Engineer: The target is a bacterial thioredoxin domain-containing protein: MLKPNQTVPTLELPLTIDARFSLADQTPHTFTMLVFYRGKHCPICKKYLTEIGSKLGVITKRGINPFAISMDSPERAAVSHEEWETGDLPLAHSLTEDTAREWGLYISSGREGSEEPDVFSEPALFLIRPDGTLFFAQTQSAPFTRPSIDDLMDAVDFVVEKDYPARGNLT

The starting binder is a nanobody: QVQLQESGGGLVQPGGSLRLSCAASGFTDSLNYYRWYRQAPGEEREFVAFIRELIGLKNYADSVKGRFTISRDNGKNTLYLQMNSLKPEDTAVYFCVAGDSKNKRSWGQGTQVTVSS

Backbone model:
Amino acid sequence: MLKPNQTVPTLELPLTIDARFSLADQTPHTFTMLVFYRGKHCPICKKYLTEIGSKLGVITKRGINPFAISMDSPERAAVSHEEWETGDLPLAHSLTEDTAREWGLYISSGREGSEEPDVFSEPALFLIRPDGTLFFAQTQSAPFTRPSIDDLMDAVDFVVEKDYPARGNLT
Amino acid sequence: QVQLQESGGGLVQPGGSLRLSCAASGFTDSLNYYRWYRQAPGEEREFVAFIRELIGLKNYADSVKGRFTISRDNGKNTLYLQMNSLKPEDTAVYFCVAGDSKNKRSWGQGTQVTVSS
């Protein structure tokens, strides 16, 4: 389990827009926000990423650099990019199982007779400071529910205003 | 429609510097990322640099890392490529490219950079 105030693992992944994401290269004013999602097969993920895409202005106004990440193949991620109304939200793909486990994600096997891939990660949201240390982590073992983006933005406003410390920091 | 016009190319000695500009006009509101490509005679186009400034995302080809810097001026709708420590192998026609959220790309006409003694 990743602990707040500790340095997070490295992460470098291709994007659907023929560019690369490198966490080490991120210099957000406030946080890099990583939104791990299940993949193209997940309609709840589509709804959530569509909401994030519609709120990119609200998110980036607060100095937050958002990225959505899945274990999907380039081809499956490209379909989501084309068909999901995620706007300017960058979609990273080809997350490996080893890297997903290093980040502490839950991993599921595909259900027989479904559109699920053989292996994929379950949802998570991380806020990472410019120095690469963890501020906020939420992981979950099931596809249901997601952090409210509006609640998260209100929380970031409070954190910035009060210089509020990361919680859950004891190892 | 988006129109892109590069400028700032020319002849420079090895070790010198140049700053390329790319002015964008037309329907620029839908643009969300920019690239520089280059093409030497008889060669295929080669990626040079990428920027998506809204989220601070920049990429560089390994051959130019540490020497070239991509940047943007939203107030002037202008993309820049600062090229330092130029080498003969940097000789090429340089193109700017702009893309929208659906990866639809617009290309400029190109500007020649020649690095020679």

Analyst: Every structure here, and every gain, loss or neutral effect, is a computational estimate rather than a measurement.

Engineer: The binder's G56, in CDR2, has no steady contact with the target. Would G56L disrupt binding?

Analyst: Yes, binding is predicted to weaken, so the starting design remains the baseline. The variant has no reliable placement on the target, so its contacts can't explain the loss. Perhaps a bulky, nonpolar side chain suits this part of the loop poorly.

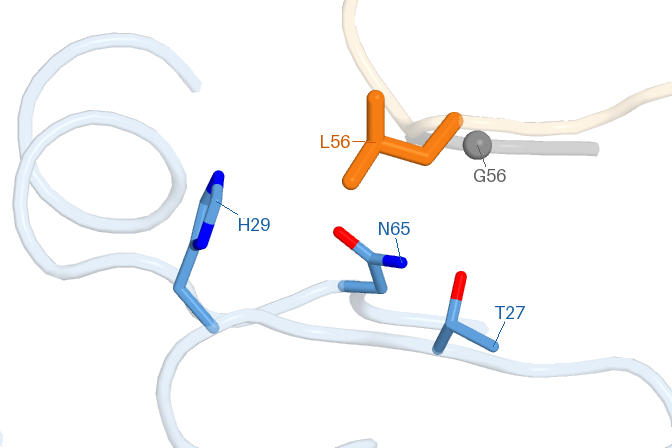
G56L is shown with target T27, H29 and N65, with the old side chain gray, the new one orange and the target's residues blue. The close-ups each come from a single predicted structure, whose polar contacts are dashed; the text goes by what most predictions agree on, which may be fewer bonds.

Engineer: In CDR1, N32 hydrogen-bonds to the target's D88 and rests against it. Up, down, or flat: binding after N32S?

Analyst: Up, by the prediction, and N32S enters the baseline. Serine keeps the hydrogen bond without pressing against D88. The shorter side chain may reach that acidic partner with less crowding.

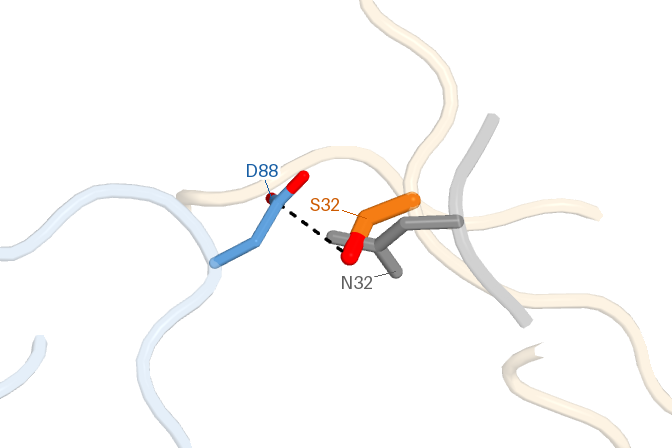
N32S is shown with target D88.

Engineer: R35, in CDR1, hydrogen-bonds to the backbone of target I17 and D18 and lies against D18. In CDR2, L54 rests on target T60, while L57 grazes target L15, R20 and Q26. If we make R35K, L54F and L57R together, do we lose affinity?

Analyst: Yes, predicted affinity falls sharply, and the baseline stands. No dependable binding arrangement emerges, and this design alone can't tell us which replacement is responsible.

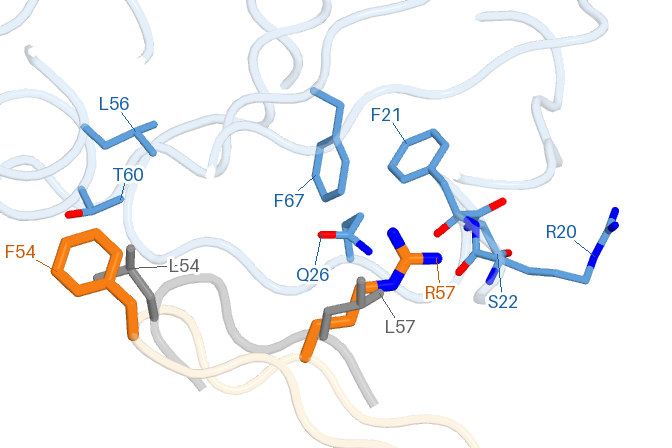
L57R and L54F are laid onto the earlier design's pose, beside target R20, F21, Q26, L56, T60 and F67.

Engineer: Take L57R alone, replacing the leucine that grazes target L15, R20 and Q26. Tell me whether that variant gains or loses affinity.

Analyst: It loses a great deal of predicted affinity, so leucine stays. Again the binder's placement is uncertain. A long, positive side chain may be hard to accommodate near the target's nonpolar L15 and positive R20. L57R could account for the previous loss by itself, though that doesn't show R35K or L54F to be harmless.

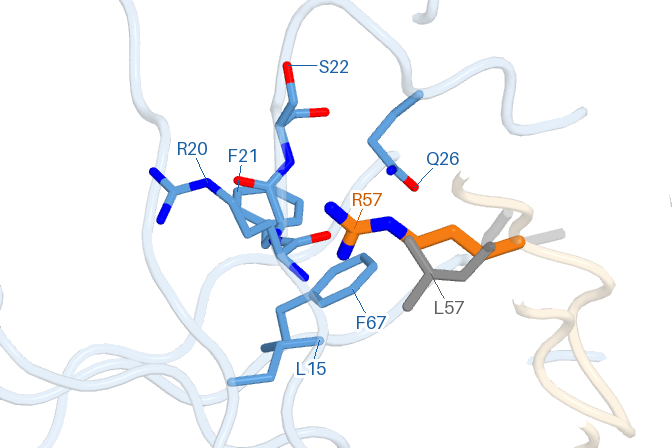
L57R is laid onto the earlier design's pose, beside target L15, R20, F21, S22, Q26 and F67.

Engineer: In the baseline, R105 of CDR3 only brushes target I17 and D18. Would R105D disrupt binding?

Analyst: No, predicted binding looks about the same, and the baseline keeps arginine. Aspartate makes no lasting contact with the target. The charge reversal probably matters little because the arginine is only loosely engaged in this baseline.

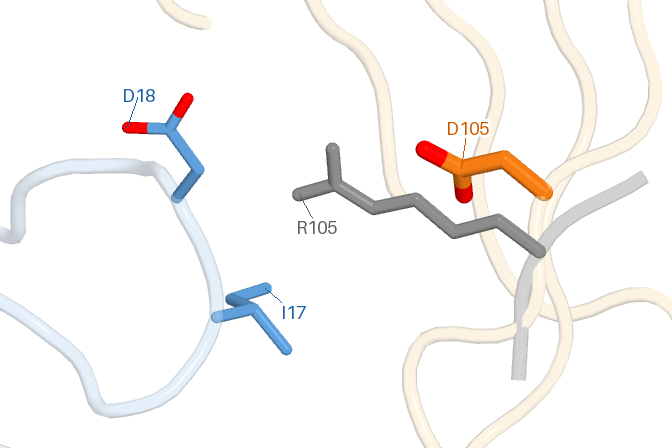
R105D is shown with target I17 and D18.

Engineer: Also in CDR3, K102 hydrogen-bonds to the backbone of target E82 and W84. Is binding up, down, or flat after K102R?

Analyst: Down, as computed, so lysine stays. Arginine keeps the bond to E82 but loses the one to W84, and the binder's I55 no longer rests on target N65. Since the charge is unchanged, shape is the likely issue: lysine's compact amino group may fit among these backbone carbonyls better than arginine's broad, flat tip.

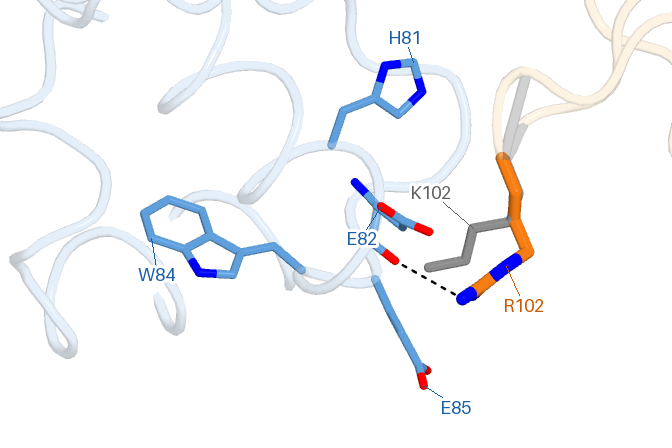
K102R is shown with target H81, E82, W84 and E85.

Engineer: Y33, in CDR1, lies against target I17. R52, in CDR2, rests on target D88 and hydrogen-bonds to its backbone, and L57 still skims target L15, R20 and Q26. If we make Y33E, R52Y and L57R, do we lose affinity?

Analyst: Yes, a large fall is predicted, and none of these carries forward. There is no trustworthy bound structure to interpret. Because L57R is so damaging alone, we can't judge Y33E or R52Y from this design.

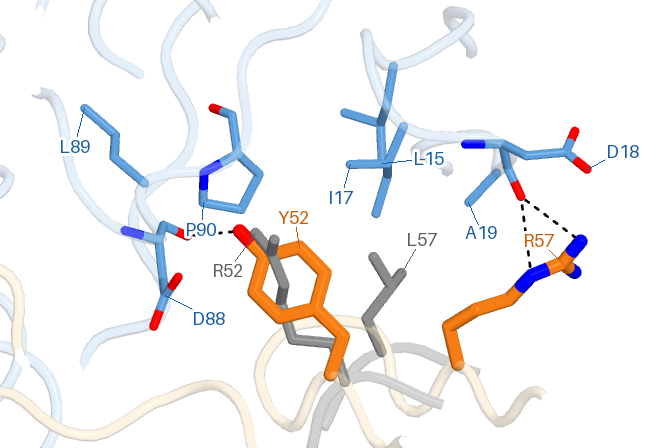
R52Y and L57R are shown with target L15, I17, D18, A19, D88, L89 and P90.

Engineer: N103, in CDR3, sits against target I17. Tell me whether the N103D variant gains or loses affinity.

Analyst: It gains predicted affinity, and N103D joins N32S in the baseline. The aspartate has no steady partner on the target in this structure, so the contacts don't explain the improvement.

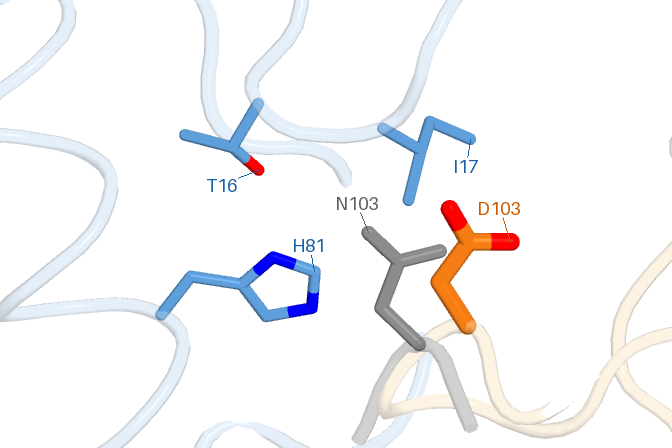
N103D is shown with target T16, I17 and H81.

Engineer: The binder's R52 still leans on target D88 and hydrogen-bonds to its backbone. Would R52M disrupt binding?

Analyst: No, it is predicted to enhance binding greatly, and R52M goes into the baseline. Methionine gives up that bond and settles against target P90. A flexible, nonpolar side chain plausibly suits the proline ring and avoids the cost of partly burying a charge.

Elsewhere, the binder's R35 lets go of target D18 and bonds to the backbone of I17. The binder's D103 also comes near D18, a meeting of negative charges that is apparently tolerated.

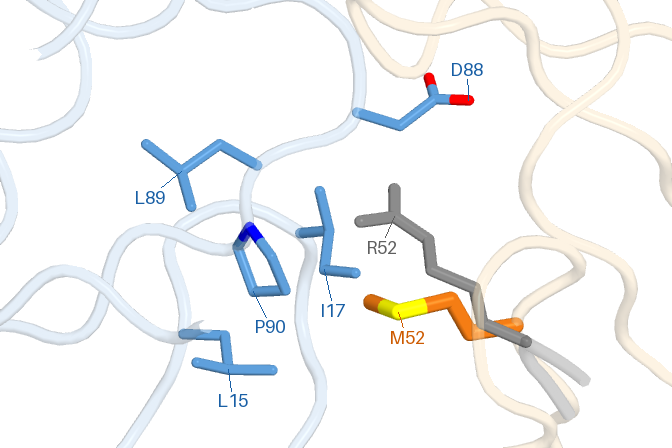
R52M is shown with target L15, I17, D88, L89 and P90.

Engineer: In CDR2, L54 now contacts target L56, T60 and D88, and I55 lies against target N65 and F67. The binder's K102 hydrogen-bonds to the backbone of target H81, E82 and W84. Up, down, or flat: binding after L54Y, I55N and K102Y?

Analyst: Down, in the prediction, so the baseline holds. Y54 keeps T60 and D88 but loses target L56, N55 keeps N65 but loses F67, and Y102 merely brushes H81 and E82. The binder's R35 switches its backbone bond from target I17 to D18, and its S101 gains a hydrogen bond to target D88.

Reduced nonpolar contact and the missing lysine bonds could both contribute, but their effects can't be separated here.

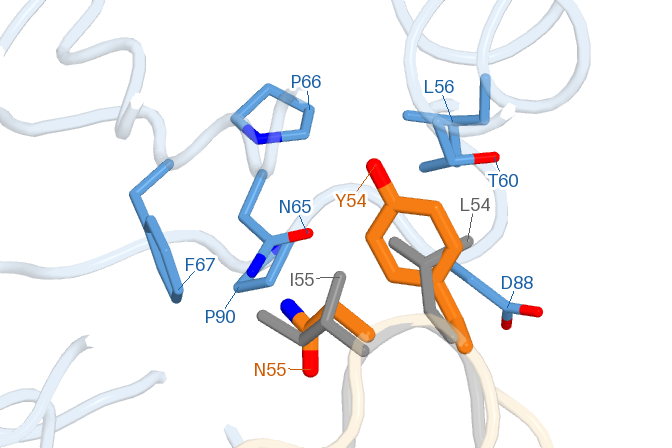
L54Y and I55N are shown with target L56, T60, N65, P66, F67, D88 and P90.

Engineer: The binder's Y33 rests on target I17. If we make Y33H, do we lose affinity?

Analyst: No, predicted affinity is roughly kept, and the baseline retains tyrosine. Histidine touches I17 only lightly, and the binder's M52 loses target P90. Meanwhile, binder S32 and I55 gain packing against target D88 and P66, respectively, and R35 adds a bond to the backbone of target D18. These shifts may offset one another.

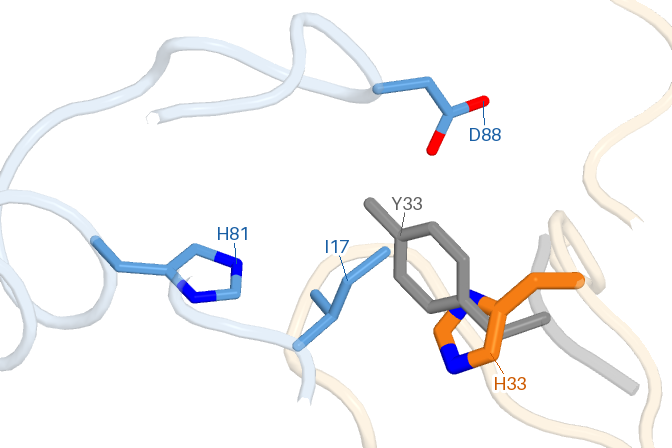
Y33H is shown with target I17, H81 and D88.

Engineer: The baseline's R35 hydrogen-bonds to the backbone of target I17. Tell me whether R35L gains or loses affinity.

Analyst: It is predicted to lose heavily, so arginine stays. Leucine's side chain can't hydrogen-bond, and it just grazes target D18. The binder's Y37 picks up a bond to D18, but its M52, I55 and N59 lose packing against target P90, N65 and A19, respectively. That suggests arginine's long reach to the backbone helps position the wider interface.

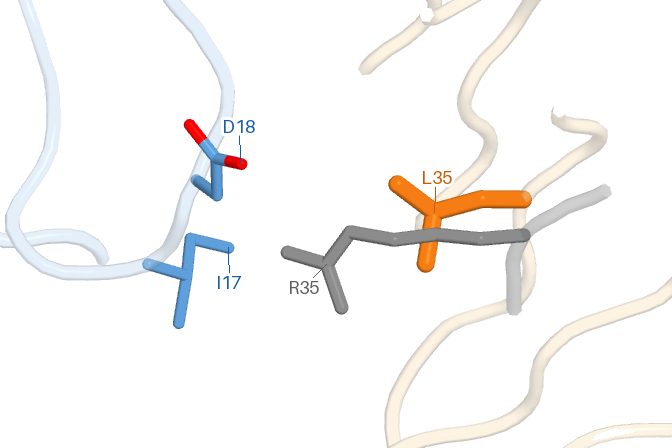
R35L is shown with target I17 and D18.

Engineer: The binder's S32 hydrogen-bonds to target D88. Would S32D disrupt binding?

Analyst: Yes, modelled binding weakens, and serine is retained. Aspartate lies against D88 without the hydrogen bond, and the binder's K102 loses its bond to the backbone of target W84. Repulsion between the neighboring carboxylates, in place of a favorable bond, is the likely cause.

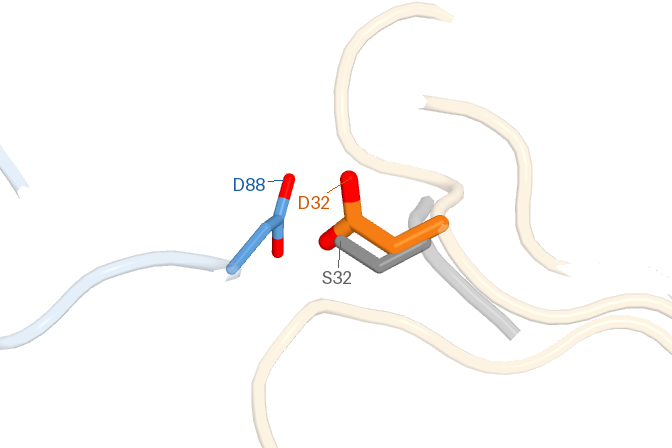
S32D is shown with target D88.

Engineer: The binder's Y33 contacts target I17, its I55 sits on target N65 and F67, and its G56 has no steady partner. Is binding up, down, or flat after Y33H, I55V and G56N together?

Analyst: Up, as predicted, and all three enter the baseline. H33 rests on I17. V55 lies against target N65, F67 and P90, while its backbone hydrogen-bonds to target Q26 and N65. N56 bonds through its own backbone to Q26, and also bonds to the backbone and side chain of target T27. The binder's S32 trades its bond to target D88 for packing.

Y33H alone is about neutral, so the new CDR2 hydrogen bonds are a plausible source of the gain, though no single replacement can take the credit. Asparagine at 56 does offer polar groups that the leucine tried earlier lacks.

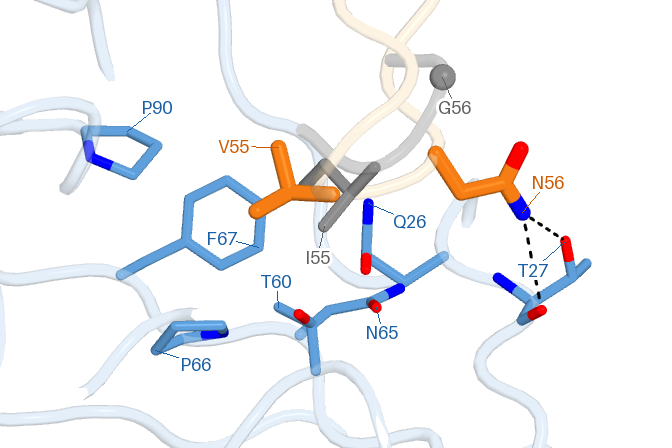
I55V and G56N are shown with target Q26, T27, T60, N65, P66, F67 and P90.

Engineer: The binder's L57 lightly touches target L15, R20, F21 and Q26. If we make L57W, do we lose affinity?

Analyst: Yes, predicted affinity falls steeply, and the baseline is unchanged. Tryptophan presses against target L15, R20, F21 and F67. However, binder V55 and N56 lose their backbone bonds to target Q26, and binder N59 loses its bond to the backbone of R20. The large ring probably pushes CDR2 out of position. Taken with L57R, this suggests there is little room for anything larger than leucine.

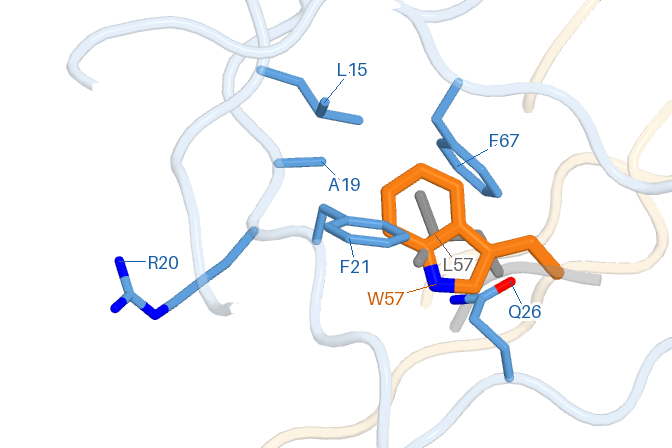
L57W is shown with target L15, A19, R20, F21, Q26 and F67.

Engineer: Which design comes out best overall?

Analyst: The one carrying N32S, Y33H, R52M, I55V, G56N and N103D. It is predicted to bind far better than the start, with a confidently modelled interface. Its sequence is: QVQLQESGGGLVQPGGSLRLSCAASGFTDSLSHYRWYRQAPGEEREFVAFIMELVNLKNYADSVKGRFTISRDNGKNTLYLQMNSLKPEDTAVYFCVAGDSKDKRSWGQGTQVTVSS

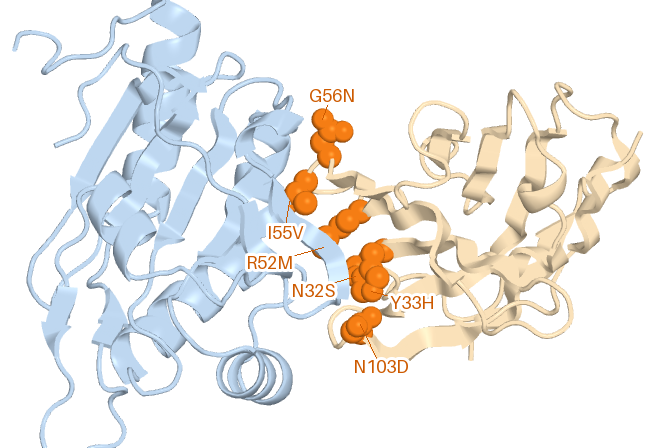
The whole final complex is shown with the target pale blue, the binder pale orange and the side chains that differ from the start as orange spheres.

Engineer: What does this target want from a binder?

Analyst: In CDR2, the predictions favor moderately sized nonpolar side chains: M52 against target P90 and D88, L54 against T60, and V55 against N65, F67 and P90. R52M gives the largest predicted step, while the support for L54 and V55 comes from combined replacements. Polar side chains border this patch, with binder N56 bonding to target Q26 and T27, and binder N59 to the backbone of target R20.

The predictions also favor long hydrogen-bond donors that reach the target's backbone: arginine at binder position 35 for I17 and D18, and lysine at 102 for H81, E82 and W84. Small, neutral serine at 32 suits target D88, and either tyrosine or histidine at 33 serves beside target I17, which the binder's F50 also covers. Aspartate at 103 is favored for unclear reasons. The binder's R105 forms a salt bridge with target D18 in the final design, though replacing it in an earlier baseline changes little.

The predictions argue against a negative charge at binder position 32, leucine at 35 or 56, arginine at 102, and bulky arginine or tryptophan at 57. Extra packing appears to be a poor trade when it costs the hydrogen bonds around CDR2.